A loop tyrosine lay at the centre of the site on the target, a bacterial YbhB/YbcL family Raf kinase inhibitor-like protein. Both the third helix and the tail of a 75-residue minibinder rested against it.

Target sequence: MAQKAGIPGFPADWGILGSGGGSCREYKNKLLGMGVALKSGLKIFGGIMNNDVLEFQCIGMDNGSRFPIEYTGRGQDISPEFLIKNLSPNAKTLAVTLEDLSHPVKDFTHWIIWNIPAADKIEGNIPAGKVVPMLGNARQGIGYGLHRYAGPKPPKEKKHIYRFTVYSLDCEINISANSTKRNFLKKAEMYIIQRGSISGEFE

Starting binder: MVDKILDDFEESLGDNEGKKRLLAIVRQYVKDMGDDVDLNNVMVLLQLIDEADDDDLEEVEKIIRERMKNPLDER

Structure prediction before any mutation:
Amino acid sequence: MAQKAGIPGFPADWGILGSGGGSCREYKNKLLGMGVALKSGLKIFGGIMNNDVLEFQCIGMDNGSRFPIEYTGRGQDISPEFLIKNLSPNAKTLAVTLEDLSHPVKDFTHWIIWNIPAADKIEGNIPAGKVVPMLGNARQGIGYGLHRYAGPKPPKEKKHIYRFTVYSLDCEINISANSTKRNFLKKAEMYIIQRGSISGEFE
Amino acid sequence: MVDKILDDFEESLGDNEGKKRLLAIVRQYVKDMGDDVDLNNVMVLLQLIDEADDDDLEEVEKIIRERMKNPLDER
Repeated sequence: MAQKAGIPGFPADWGILGSGGGSCREYKNKLLGMGVALKSGLKIFGGIMNNDVLEFQCIGMDNGSRFPIEYTGRGQDISPEFLIKNLSPNAKTLAVTLEDLSHPVKDFTHWIIWNIPAADKIEGNIPAGKVVPMLGNARQGIGYGLHRYAGPKPPKEKKHIYRFTVYSLDCEINISANSTKRNFLKKAEMYIIQRGSISGEFE
Repeated sequence: MVDKILDDFEESLGDNEGKKRLLAIVRQYVKDMGDDVDLNNVMVLLQLIDEADDDDLEEVEKIIRERMKNPLDER
């Protein structure tokens, strides 16, 4: 289990209050996270039993391997197919990010997409667009790729490490496609059920 | 359409006046470049602002101005 608990110190959980979105809210745990909500006895020794770790396969690439050229800016620059192994039955939507972990900007976002209808498979080669009608009106936000996938293209002879993260959520997140990953996470944080990541390198 | 992106981004900054000042620098850059502006560079600049810690805004401003002079076509 190499997955760190992401970036928990998110500022606020603004509480999304709206009569329109009430169906996905009523059962949320407190957002402070970690180990506070259930002190009673579901602790598991020997490791963290964690159903909120999303396990997925990125077709064409193993964790830690080199990016296939077709997923990069030196090739076709298309998004991969993802196969999710342990999707929660409570999931209603999926989100995906691609980050450059070697970029001067901390956790630099190449790609963010959200409101993908929950399924065990996310098709590859997602087309550009603020809204992707063929993918349940999923929204693509602000990354290095504006409203589109943009894969690795690091400076020559410099290896960068990139990370795909897949999230499952129990509701849609209705924010503008002109949102960054940070804005998305601020609105979505308390509705995330599972997340998982794989990393790769490219030069 | 760049103006709409910048407007939405500014709204997302809420009351953070320091970051809004940095965004004003980016708006002027976009205005000065006109049709020559590289949208990928603009997206990098917005993320620099978005991810900055409030204690680092002076250093982030220097980085923004440097990237406006020397944009990199790599990612």

All structures were computed, and every effect described rests on a prediction about the interface, not on a measurement. Each trial modified the best binder so far, called the reference.

## Trial 1: position 40

N to F at position 40 replaced a helix 3 residue that lay against the target's Y144. The modelled interaction became much weaker. No reliable pose emerged, perhaps because a phenyl ring was too bulky beside the tyrosine.

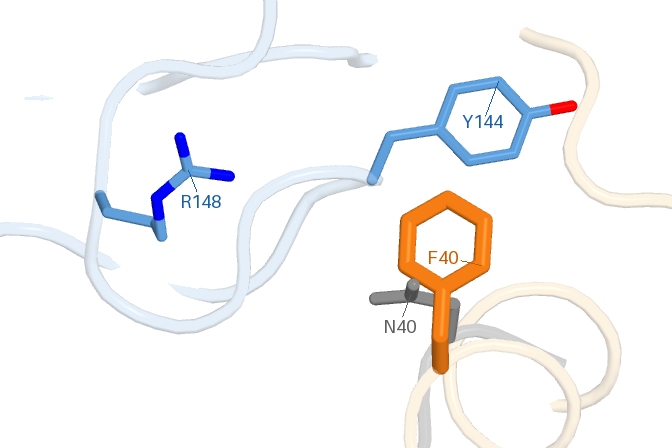
N to F at position 40, with the old side chain gray, the new one orange, and target Y144 and R148 blue. Only one of the repeated predictions is pictured each time, with dashes for its possible hydrogen bonds; only those that persist from model to model count as bonds in the text.

## Trial 2: position 73

D to E at position 73 lengthened a tail residue that grazed target Y144. Predicted binding was essentially unchanged, and the reference stayed. The glutamate found no lasting partner.

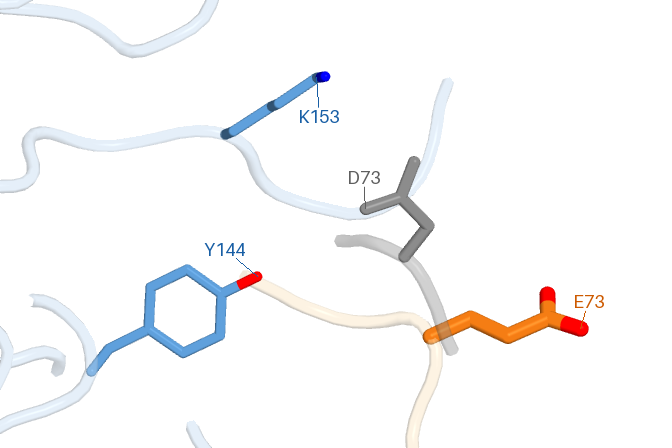
D to E at position 73, with target Y144 and K153.

## Trial 3: positions 12 and 73

S to H at position 12 accompanied D to N at position 73. The helix 1 serine had hydrogen-bonded to target N183, while the aspartate brushed Y144. By the model, this variant was far less likely to bind. It could not be placed with confidence; losing the serine's bond may have mattered, but neither replacement was tested alone.

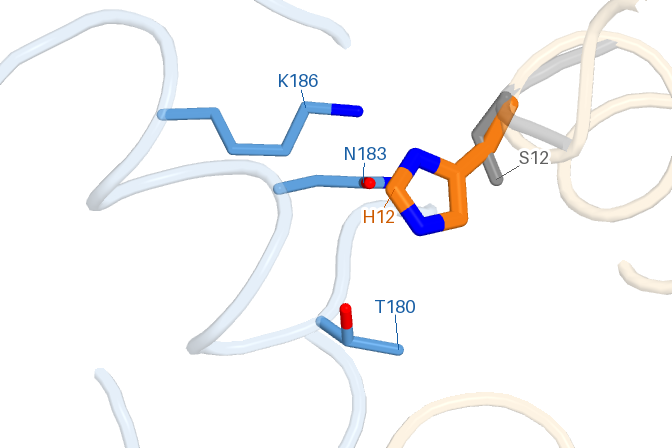
S to H at position 12, laid onto the earlier pose, with target T180, N183 and K186.

## Trial 4: position 50

D to E at position 50 extended a helix 3 residue that hydrogen-bonded to target T180 and contacted R182. The modelled interaction weakened sharply, leaving no dependable pose. Since the charge was preserved, the carboxylate's reach probably mattered.

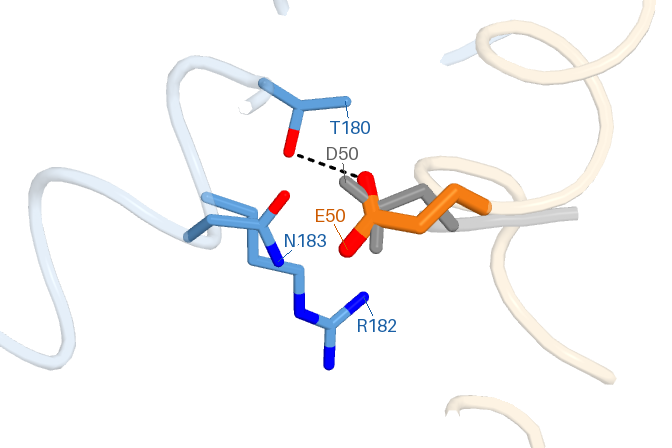
D to E at position 50, with target T180, R182 and N183.

## Trial 5: position 4

K to E at position 4 reversed a charge in helix 1, where the lysine had scarcely reached target N178. The modelled interaction grew stronger, and the variant became the reference. E4 formed a salt bridge with target K130, suggesting that an acid suited this basic neighbour.

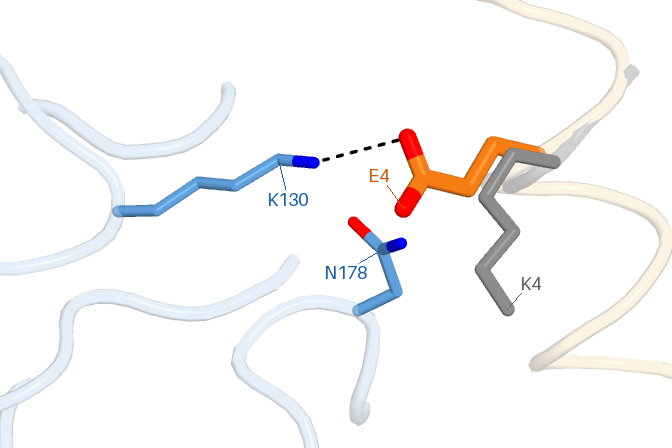
K to E at position 4, with target K130 and N178.

## Trial 6: positions 51 and 74

E to M at position 51 came with E to P at position 74. The first glutamate had formed a salt bridge with target R182, and the second lay against P155 and H160. Binding became far less likely in the model, with no trustworthy pose. Either the lost charge pair or a proline-constrained tail could have been responsible.

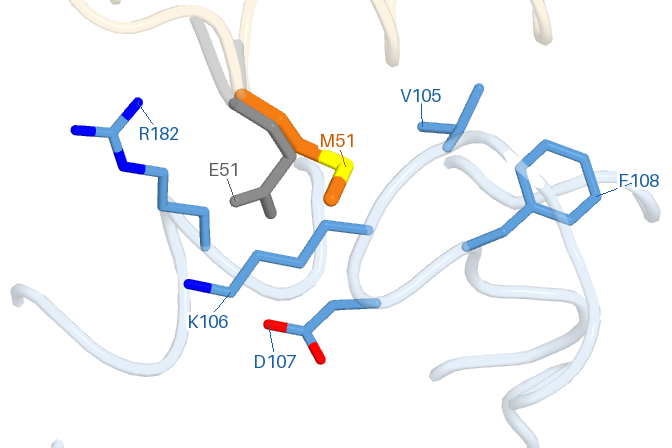
E to M at position 51, with target V105, F108 and R182.

## Trial 7: position 46

L to F at position 46 enlarged a helix 3 residue that skimmed target I142. The modelled interaction strengthened, and the replacement was kept. In a shifted pose, F46 met target T180, binder F9 and Q47 reached I142, and Q47 also met G143. This packing may have outweighed the loss of the binder's E4 salt bridge and I5 contacts.

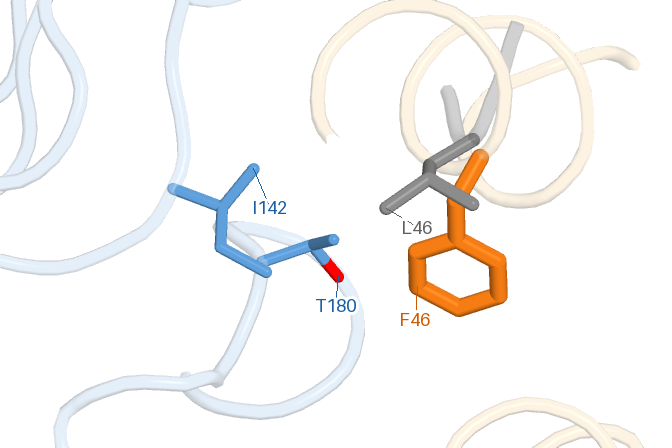
L to F at position 46, with target I142 and T180.

## Trial 8: positions 5 and 75

I to V at position 5 was paired with R to Q at position 75. The isoleucine now lacked a steady partner. The terminal arginine had many, including a salt bridge to target D77, but sat near the positive R148. The variant was more likely to bind, by the model, and became the reference.

The pose moved again: V5 touched target L146, and binder D8 paired with target K130. Q75 hydrogen-bonded to target H103, packed against F108 and Y144, and kept the backbone bonds to K153 and Y162. Relief of charge repulsion may have helped, although the two replacements were not separated.

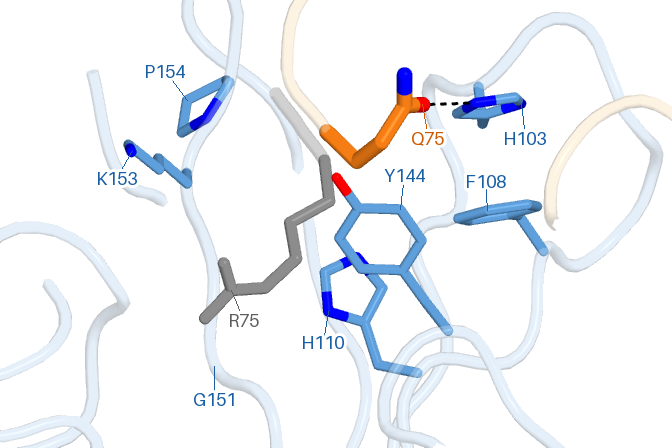
R to Q at position 75, with target H103, F108, H110, Y144 and K153.

## Trial 9: positions 47 and 74

Q to N at position 47 and E to D at position 74 each shortened a side chain. The helix 3 glutamine had lain against target F108 and T109, hydrogen-bonding to the latter's backbone. The glutamate had paired with target R74 and touched K153. A much weaker modelled interaction resulted. Both new residues kept these contacts, except that with K153, so the contacts did not readily explain so large a loss.

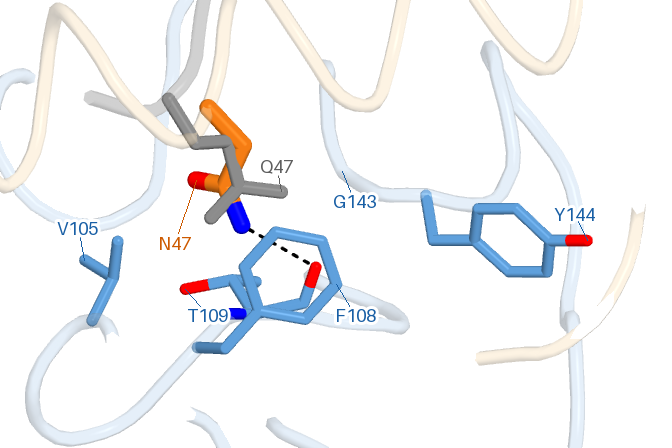
Q to N at position 47, with target V105, F108, T109 and Y144.

## Trial 10: positions 47 and 52

Q to F at position 47 exchanged the amide beside target F108 and T109 for a ring, while A to Q at position 52 enlarged a loop residue grazing target R182. The model made this variant far less likely to bind. F47 met target F108, I142 and G143, and Q52 had no stable partner. The missing bond to T109 was a plausible, though unisolated, cause.

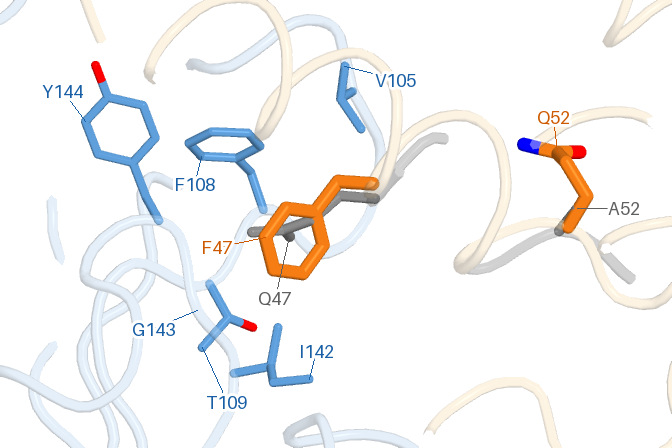
Q to F at position 47 and A to Q at position 52, with target F108, T109, I142 and G143.

## Trial 11: positions 46 and 63

F to I at position 46 removed the ring lying against target I142 and T180. Alongside it, I to M at position 63 altered a helix 4 residue without steady target contact. The modelled interaction became stronger, and both were carried forward.

I46 only brushed the ring's former partners, and M63 just reached target P104. Binder E4 took over the K130 salt bridge from D8, and V5 gained target I142 and N178. The benefit may therefore have been indirect, arising from either replacement or both.

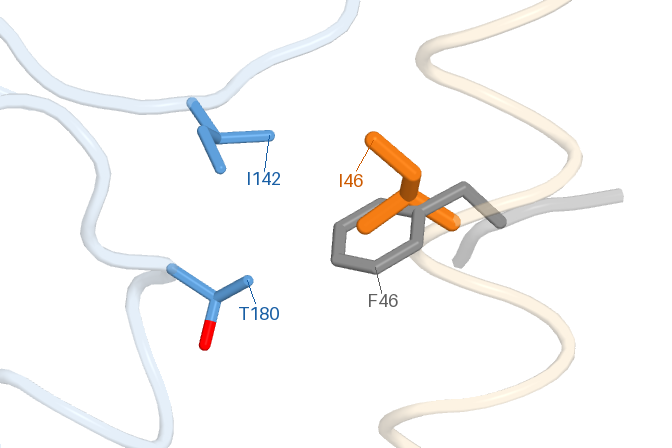
F to I at position 46, with target I142 and T180.

## Trial 12: position 47

Q to T at position 47 changed only the residue bonded to the backbone of target T109. The modelled interaction was far weaker. Threonine still touched target F108 but lost T109, probably for lack of reach, and new polar contacts from binder E51 did not compensate.

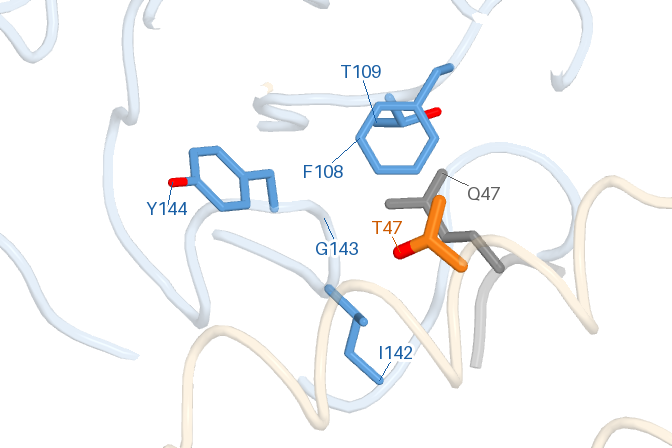
Q to T at position 47, with target F108, T109 and Y144.

## Trial 13: position 73

D to W at position 73 replaced a residue whose backbone now hydrogen-bonded to target Y144. The predicted likelihood of binding stayed level, and the reference was retained. Tryptophan made only glancing contact with target Y144 and P155, again suggesting a minor role for this side chain.

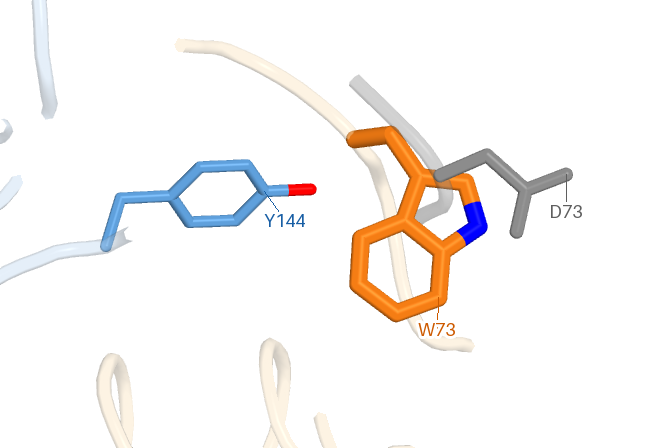
D to W at position 73 beside target Y144, with the old binder laid onto the new pose.

## Trial 14: position 5

V to D at position 5 put a charge where valine touched target I142, L146 and N178. Binding was predicted to be much less likely. The pose shifted, D5 retained only L146, and binder E4 lost its salt bridge. A carboxylate was probably costly beside these hydrophobic side chains.

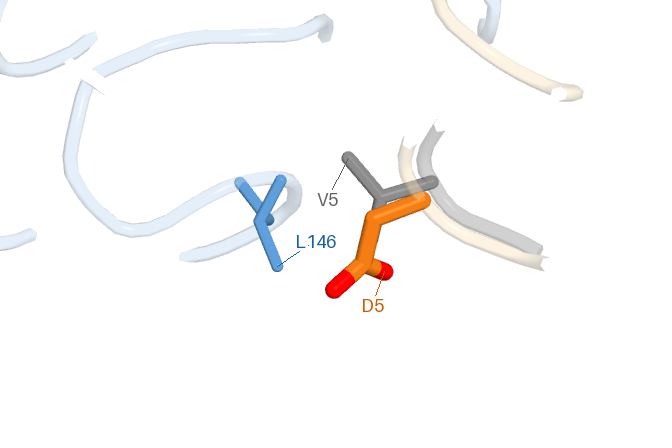
V to D at position 5 beside target L146, with the old binder laid onto the new pose.

## Trial 15: position 48

L to I at position 48 reshaped a helix 3 residue resting on target V105. The modelled interaction held about steady, and leucine stayed. Isoleucine hardly reached V105, so close packing there appeared dispensable.

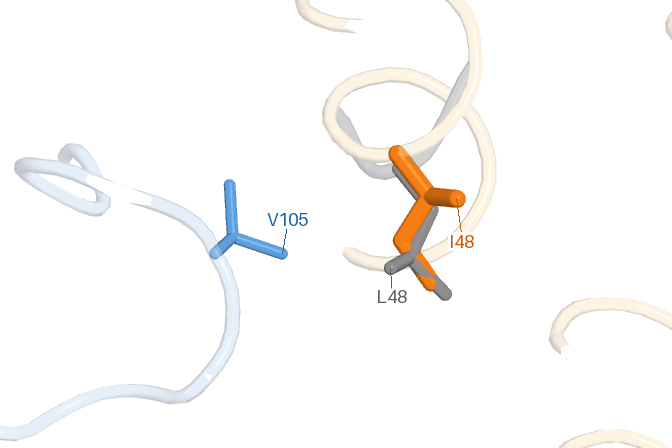
L to I at position 48, with target V105.

## Trial 16: position 44

V to I at position 44 added a carbon to a helix 3 residue contacting target F108 and Y144. By the model, binding was about as likely as before, and valine was kept. Isoleucine met both rings, which apparently accommodated either side chain.

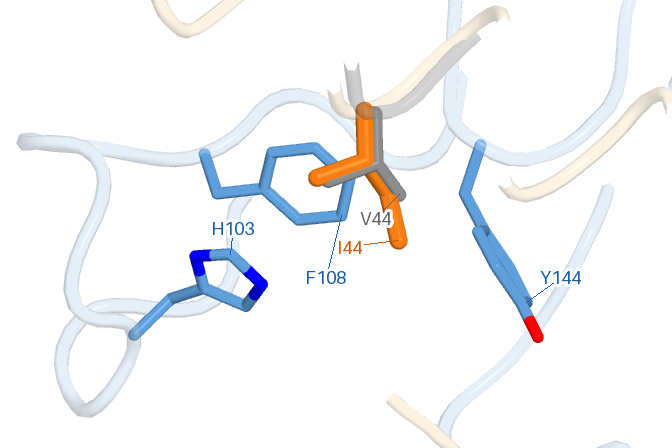
V to I at position 44, with target H103, F108 and Y144.

## Final design and target preferences

The best design came from trial 11 and was far more likely to bind than the start, by the model. It carried E4, V5, I46, M63 and Q75.

Final binder: MVDEVLDDFEESLGDNEGKKRLLAIVRQYVKDMGDDVDLNNVMVLIQLIDEADDDDLEEVEKMIRERMKNPLDEQ

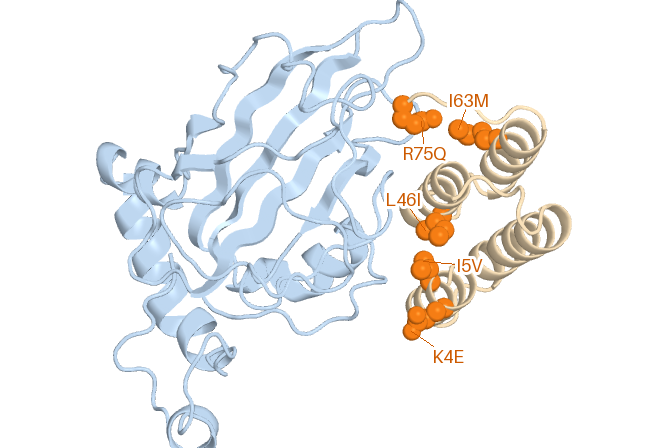
The final complex, with the target pale blue, the binder pale orange, and side chains differing from the start as orange spheres.

The predictions favored a helix 3 with closely fitted polar residues: N40 beside target Y144, Q47 reaching the T109 backbone, and D50 bonding to T180. Around them, the binder's hydrophobic M43, V44 and L48 covered target L146, F108, Y144 and V105. In helix 1, they favored an acid at position 4 facing target K130 and a small hydrophobic residue at position 5. The best tail ended in a neutral glutamine, bonded to target H103 and, through its backbone, to K153 and Y162.

Binder positions 44, 46, 48 and 73 tolerated some variation. The predictions argued against a bulky ring at 40, a longer acid at 50, an acid at 5, and departures from glutamine at 47. Replacements at 12, 51 and 74 also warranted caution, although they were tried only in pairs.